# Reading an antibody interface with a Streptomyces phosphopantetheine-binding protein

The starting design was an antibody Fv that sat against a mostly helical face of a Streptomyces phosphopantetheine-binding protein, chiefly through CDR-H2 and CDR-L3.

Target: MTFDELKNLLVSLGLDPAEITPESTREEAGLDSLLLTELALVLRKERGIPVPEEELYAAPTVAAIEGLVARYAAVA

Starting design: VH: EVQLVQSGAEVKKPGSSVKVSCKASGGTFRITSFSWVRQAPGQGLEWMGVIYTLSGYTNYAQKFQGRVTITADESTSTAYMELSSLRSEDTAVYYCARPWDYDDSFFALAYWGQGTLVTVSS VL: NFMLTQPHSVSESPGKTVTISCTRSSGSIDFTSVQWYQQRPGSAPTTVIYDNDKRPSGVPDRFSGSIDSSSNSASLTISGLKTEDEADYYCQSYDVSTNSKVFGGGTKLTVL

Predicted starting complex, target first:
């Protein structure tokens, strides 16, 4: 999953595309714990990418989230 | 069925280190987590930390930060917890635990090892 | 970070119902799930309730869990108490801010 694919997914969850850059923190992008839980669910159910919620909570930036998604997608 | 078998009891001197193993059989080792939980005699359960096996992500309770190291070896299906600079207060039963494979989003500790007694005495 | 407070002990007669509380000190209990573990003397814990109110396979339906948002607490209810239910019970939740699992202090259930 590329950064642009992740960005599109985040926008579909209701986030503002202007706030989503690789350097954006979760807070700057508007990713609270509820949205991260929804992201984990969508990744698992719709994309078959089983990223644990705890690791998403620990990711400090959107780039870190992308790297995490890429790692789990490679073995899915 | 997932089974977790831990290494045997240990007696240690203050200031030394202990490394407890947790061999897993059944279930998916590649994509899971292992938590370590300890219980001092007559006391409650205390969470120490976790490893996620695919990513290698670890997180430790603040109390143990700097003294605990949790690792996993996929080739042997074994998780490890090492606690250094042991004190008498570290005398406890140490458990490894992991979630069900079907647990999508929650942090239940579904399978538990039998526990490893570590006694720290002079 | 927060604490989970449980009563130190509860007791009740066989056939009766007991409820064990688990109160979260700060932040809402609604944000993360609550698990309940049973630990008999000399044994590892086993899960009796997960995700607030779900029972693992093999756990009798006389075990139930619930959440009360107004008191910021979870409850484990055991109906039709049996002498085999005598054990220590722990609630557990998750602290998102520290990514840590948090256990309650434990409750000793005595069945008289």
């Amino acid at each position: 999953m590329t950064f642009d694919e992740l960005k599109n997914l985040l926008v579909s969850l209701g986030l503002d595309p202007a706030e989503i850059t690789p350097e954006s923190t979760r807070e700057e992008a508007g990713l609270d714990s509820l949205l991260l839980t929804e992201l984990a669910l969508v990744l698992r159910k719709e994309r078959g990418i089983p990223v644990p919620e705890e690791e998403l909570y620990a990711a400090p930036t959107v780039a870190a989230i992308e790297g995490l998604v890429a790692r789990y997608a490679a073995v899915a | 069925e997932v089974q977790l078998v831990q290494s045997g009891a240990e007696v240690k001197k203050p200031g030394s280190s202990v490394k407890v193993s947790c061999k897993a059989s059944g279930g998916t080792f590649r994509i899971t987590s292992f938590s370590w939980v300890r219980q001092a005699p007559g006391q409650g359960l205390e969470w120490m930390g976790v490893i996620y096996t695919l990513s290698g992500y670890t997180n430790y309770a603040q109390k143990f930060q700097g003294r605990v190291t949790i690792t996993a070896d996929e080739s042997t299906s074994t998780a490890y917890m090492e606690l250094s600079s042991l004190r008498s207060e570290d005398t406890a039963v140490y458990y490894c635990a992991r979630p069900w494979d079907y647990d999508d989003s929650f942090f239940a500790l579904a399978y538990w090892g039998q526990g490893t007694l570590v006694t720290v005495s002079s | 970070n927060f604490m989970l407070t449980q009563p130190h002990s509860v007791s009740e007669s066989p056939g009766k119902t007991v409820t064990i509380s688990c109160t979260r000190s700060s932040g809402s209990i609604d944000f993360t799930s609550v698990q309940w573990y049973q630990q008999r003397p000399g044994s590892a814990p086993t899960t009796v309730i997960y995700d607030n109110d779900k029972r693992p396979s093999g756990v009798p339906d006389r075990f139930s869990g619930s959440i009360d948002s107004s008191s910021n607490s979870a409850s484990l209810t055991i109906s039709g108490l049996k002498t085999e239910d005598e054990a220590d019970y722990y609630c557990q939740s998750y602290d998102v801010s520290t990514n840590s699992k948090v256990f309650g202090g434990g409750t000793k259930l005595t069945v008289l």

Numbering is sequential along each chain, and binder residues are marked VH or VL. VH Y52, S55, Y57 and F107 covered the target's acidic E53, E54 and E55 and their neighbors. VL Y94, V96 and N99 gathered around target E54 and Y57, while VH R30 and L54 met the patch formed by target R71, Y72 and V75.

Nothing was measured in a lab: all structures were predicted, and each outcome was judged from the computed interface.

## 1. VH 54 and VL 99

The first variant combined L to W at VH position 54 with N to D at VL position 99. The leucine lay against target Y72 and V75, and the asparagine hydrogen-bonded to target E54's backbone. Predicted binding was far worse, with no reliable pose. Excess bulk or charge repulsion could have been responsible.

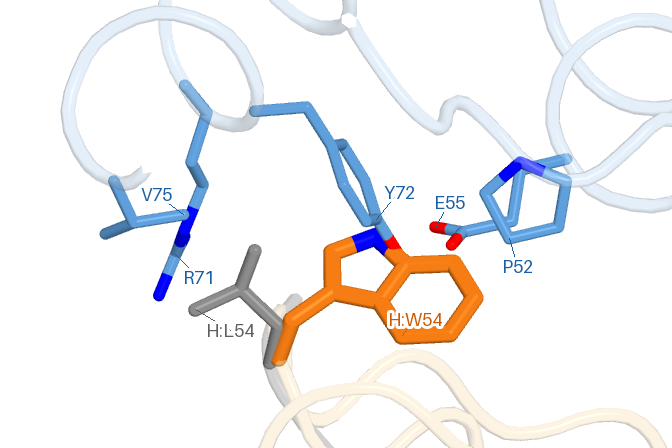
L to W at VH position 54, overlaid on the parent's pose near target Y72 and V75, with the old side chain gray, the new orange and the target blue. In every panel, a dashed line is a polar contact in that particular model; the discussion ignores those that don't recur across predictions.

## 2. VH 52

Y to K at VH position 52 replaced a ring that touched target P52, E54 and E55 and hydrogen-bonded to E54. This scored far below the parent and could not be placed confidently. A complementary charge apparently could not substitute for ring packing.

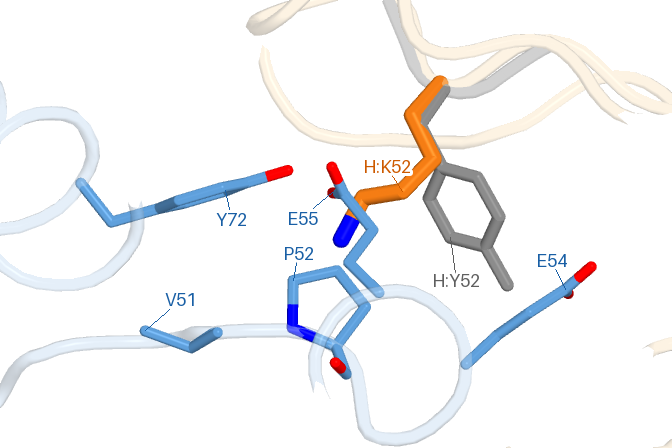
Y to K at VH position 52, overlaid on the parent's pose beside target P52, E54 and E55.

## 3. VH 55 and 105

VH received S to D at position 55 and S to H at position 105. The former serine hydrogen-bonded to target E55; the latter had no consistent contact. The pair was predicted to impair binding severely. No dependable pose emerged, plausibly because aspartate repelled target E55.

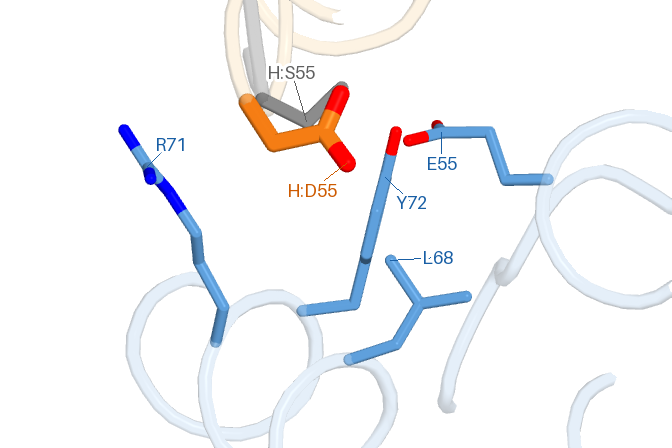
S to D at VH position 55, overlaid on the parent's pose near target E55 and R71.

## 4. VH 54 and VL 99

L to I at VH position 54 and N to M at VL position 99 changed residues hydrogen-bonded to target R71 and E54, respectively. The variant scored level with the parent, which was retained. Both bonds disappeared, but isoleucine still touched target Y72 and V75, and methionine's packing against target E54, Y57 and A58 may have compensated.

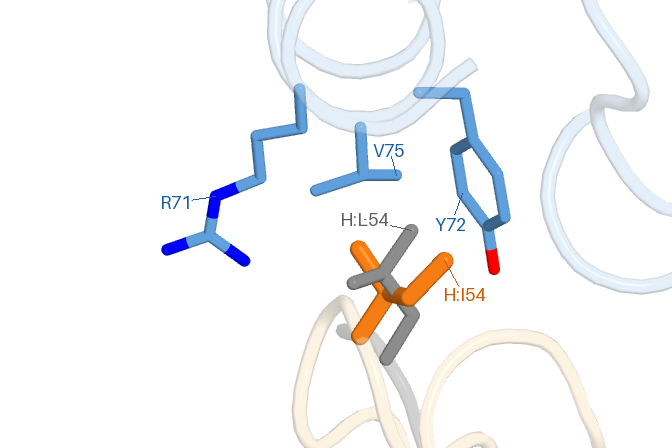
L to I at VH position 54, with target R71, Y72 and V75.

## 5. VH 52 and VL 96

Y to F at VH position 52 removed the hydroxyl at target E54, while V to I at VL position 96 enlarged a residue touching target Y57. Predicted to bind far more tightly, this became the parent. Phenylalanine kept the ring contacts without the hydrogen bond, and isoleucine also reached target S33. Cheaper burial of the ring, extra packing, or both may have helped.

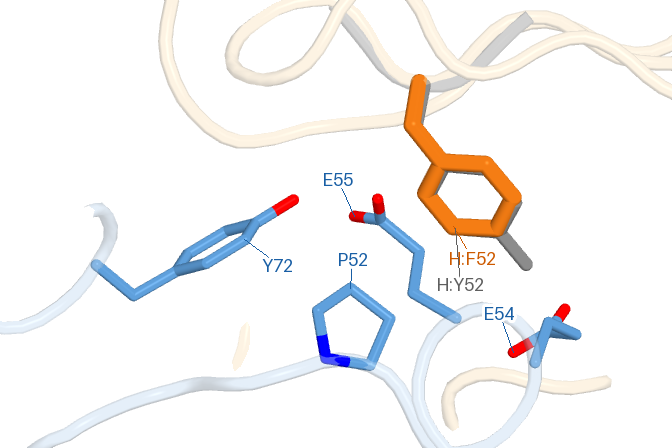
Y to F at VH position 52, with target P52, E54 and E55.

## 6. VH 52 and 54

Next came F to Y at VH position 52, over target P52, E54 and E55, and L to I at VH position 54, against target R71, Y72 and V75. The variant was predicted to bind much worse. The hydrogen bond to target E54 returned, but the backbone bond to target R71 went, as did VH F107's contact with target E54. Since variant 4 tolerated isoleucine, tyrosine seemed the likelier cause.

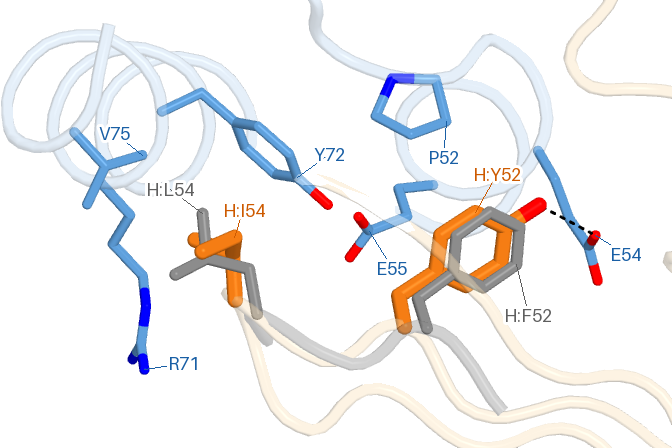
F to Y at VH position 52 and L to I at VH position 54, with target E54, R71 and Y72.

## 7. VH 54 and VL 96

L to Q at VH position 54 and I to Q at VL position 96 replaced hydrophobic contacts with target Y72 and Y57, respectively. Predicted binding weakened. The glutamines added hydrogen bonds to target R71's backbone and target Y57, which perhaps did not repay the cost of desolvating two amides.

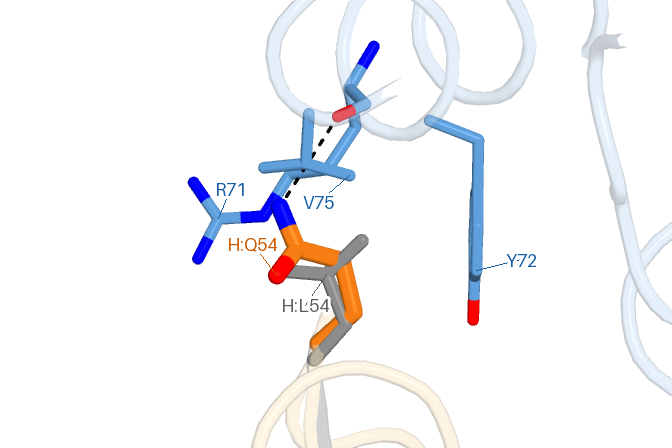
L to Q at VH position 54, with target R71, Y72 and V75.

## 8. VH 31

I to W at VH position 31 altered a residue resting on target Y72 and V75. It scored far below the parent. Tryptophan held only the V75 contact, suggesting that it fitted this space poorly.

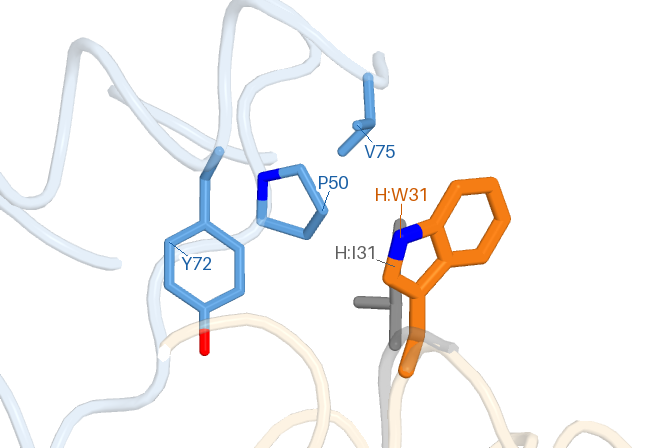
I to W at VH position 31, with target P50, Y72 and V75.

## 9. VH 104 and 106

In VH, D to E at position 104 accompanied F to L at position 106. The aspartate's backbone bonded to target R44, and the ring covered target R44 and P52. The mutations were predicted to impair binding. Both replacements merely grazed the target, so either loss could have mattered.

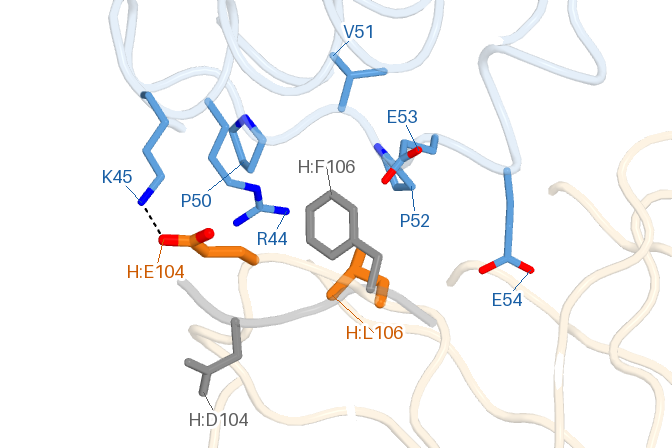
D to E at VH position 104 and F to L at VH position 106, with target R44, K45 and P52.

## 10. VH 55 and 102

S to D at VH position 55, the partner of target E55, was paired with Y to S at VH position 102, which lacked a stable contact. Predicted binding was far weaker and the pose uncertain. The resemblance to variant 3 pointed toward the shared aspartate.

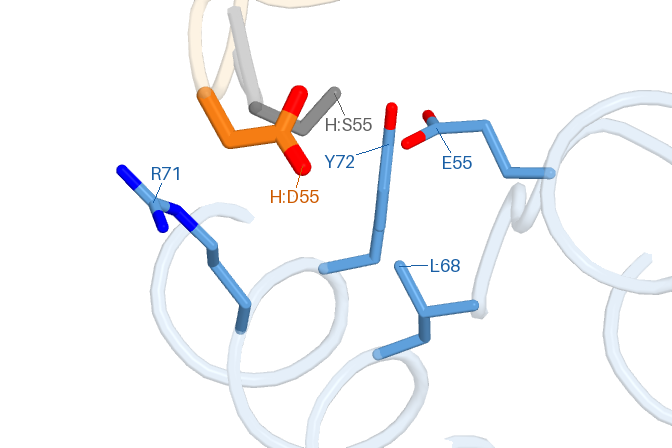
S to D at VH position 55, overlaid on the parent's pose beside target E55 and Y72.

## 11. VH 103 and VL 99

This variant carried D to Q at VH position 103 and N to M at VL position 99. In this parent, the aspartate only brushed target R44, and the asparagine only brushed target E54, Y57 and A58. The pair scored below the parent. Glutamine stayed marginal and methionine settled on target A58, leaving the decline unexplained.

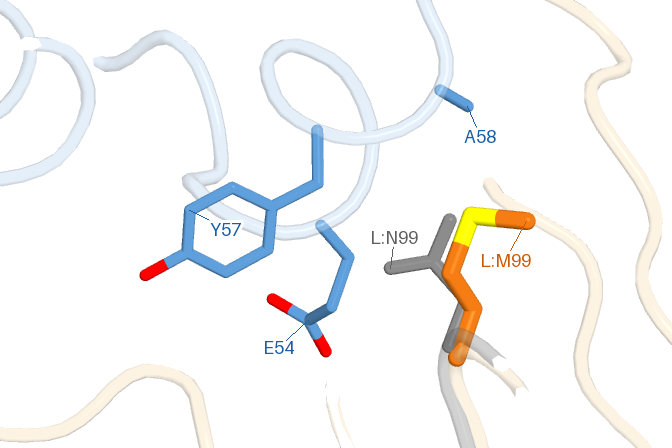
N to M at VL position 99, with target E54, Y57 and A58.

## 12. VL 94

Y to F at VL position 94 trimmed a ring lying against target E54 and Y57. The mutation was predicted to improve binding and was carried forward. Its contacts were unchanged; possibly the hydroxyl had been costly to bury.

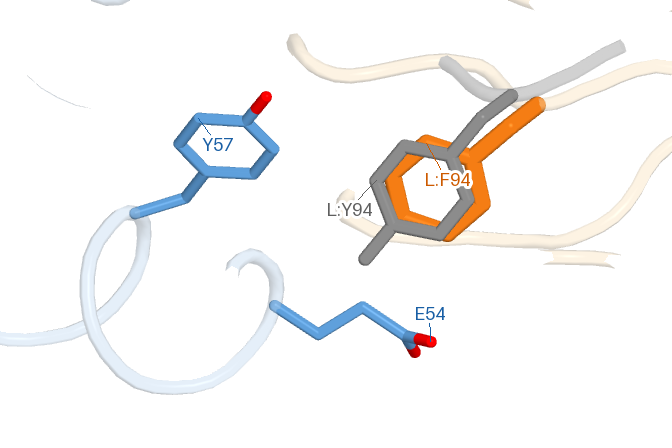
Y to F at VL position 94, with target E54 and Y57.

## 13. VH 54 and VL 99

L to Y at VH position 54 came with N to G at VL position 99. Leucine contacted target R71, Y72 and V75, while asparagine bonded to target E54's backbone. The variant was predicted to bind far more weakly and had no trustworthy pose. Crowding by tyrosine and loss of the amide were both plausible causes.

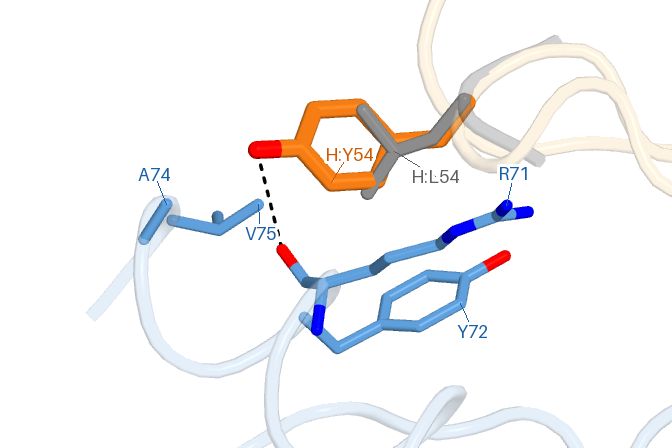
L to Y at VH position 54, with target R71, Y72 and V75.

## 14. VL 99

N to S at VL position 99 shortened the side chain bonded to target E54's backbone. Alone, it scored far below the parent. Serine touched only target A58, probably lacking the reach for that bond. Position 99 might therefore also account for variants 1 and 13.

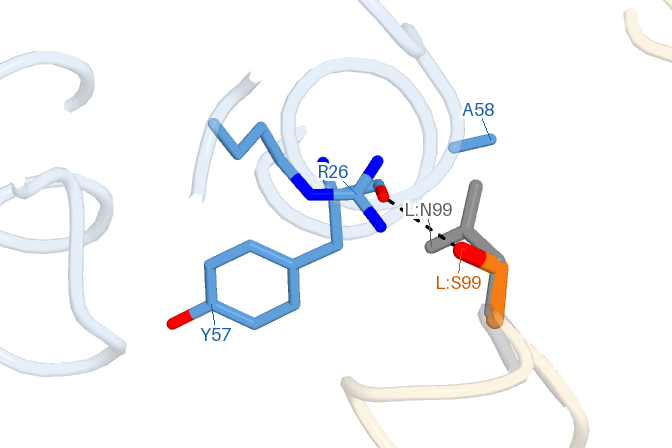
N to S at VL position 99, with the parent overlaid on the new pose near target Y57 and A58.

## 15. VH 30 and VL 99

R to S at VH position 30 and N to T at VL position 99 changed contacts with target V75 and E54, respectively. Binding was predicted to be worse. Serine made no lasting contact, and threonine traded the hydrogen bond for packing against target Y57 and A58. Either change could have contributed.

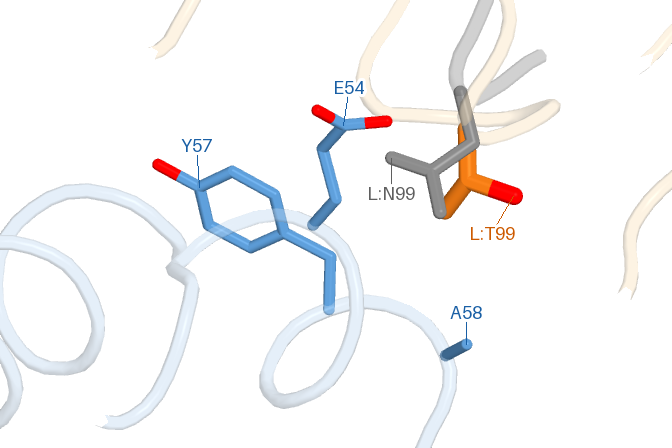
N to T at VL position 99, with target E54, Y57 and A58.

## 16. VH 57 and 107

Y to G at VH position 57 removed a ring from target E55 and A58, and F to L at VH position 107 removed another from target E53 and E54. The variant scored above the parent and replaced it. Glycine lost contact, while leucine kept both partners. VH D103 gained a backbone hydrogen bond to target K45, VH S105 bonded to target E53, and VH F106 reached target P50. Less bulk may have let CDR-H3 settle closer, though neither mutation was tested alone.

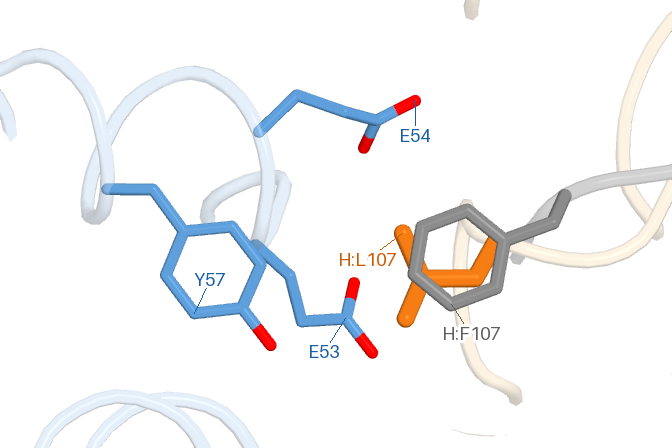
F to L at VH position 107, with target E53, E54 and Y57.

## 17. VH 106 and VL 96

F to V at VH position 106 accompanied I to V at VL position 96. Phenylalanine covered target P50 and P52 and made a backbone bond to target E53; isoleucine touched target S33 and Y57. The pair was predicted to impair binding greatly. VL V96 kept its partners, but VH V106 held only target P52. VH S105 and VL N99 lost their hydrogen bonds, the latter now touching target A58. Losing the ring probably unsettled the interface, although the VL mutation may have contributed.

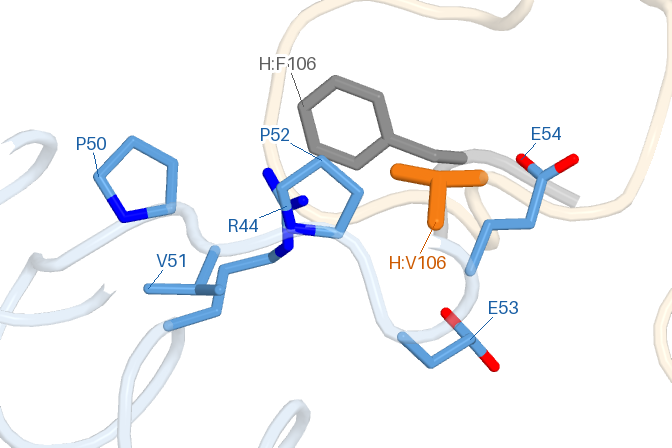
F to V at VH position 106, with target P50, P52 and E53.

## The best design and what the target wanted

Variant 16 was best overall, predicted to bind far better than the start. It carried VH F52, G57 and L107, with VL F94 and I96.

Final design: VH: EVQLVQSGAEVKKPGSSVKVSCKASGGTFRITSFSWVRQAPGQGLEWMGVIFTLSGGTNYAQKFQGRVTITADESTSTAYMELSSLRSEDTAVYYCARPWDYDDSFLALAYWGQGTLVTVSS VL: NFMLTQPHSVSESPGKTVTISCTRSSGSIDFTSVQWYQQRPGSAPTTVIYDNDKRPSGVPDRFSGSIDSSSNSASLTISGLKTEDEADYYCQSFDISTNSKVFGGGTKLTVL

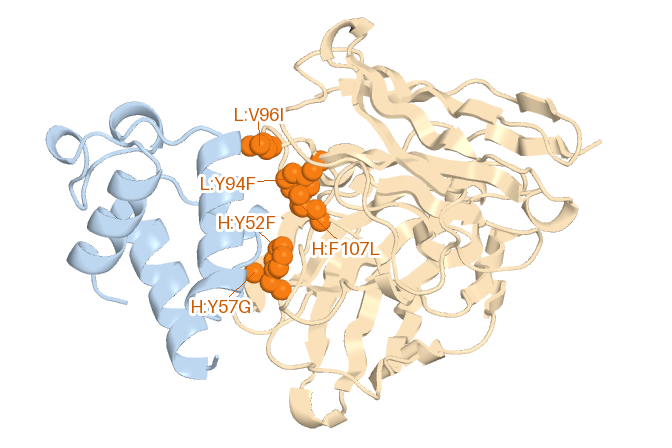
The final complex, with the target pale blue, the binder pale orange and side chains differing from the start as orange spheres.

The predictions favored hydrophobic packing even around the acidic stretch: phenylalanine at VH 52 and 106 near target P52, and at VL 94 against target E54 and Y57. Medium aliphatic side chains suited VH 31 and 54 against target Y72 and V75, and VL 96 against target Y57. Smaller residues at VH 57 and 107 were favored as a pair.

The preferred polar contacts were VH S55 to target E55 and VL N99 to target E54's backbone, alongside CDR-H3's hydrogen bonds and a salt bridge from VL K101 to target E54.

Single mutations argued against lysine at VH 52, tryptophan at VH 31 and serine at VL 99. With less certainty, paired mutations suggested avoiding aspartate at VH 55, aromatic or polar replacements at VH 54, and smaller side chains at VH 106.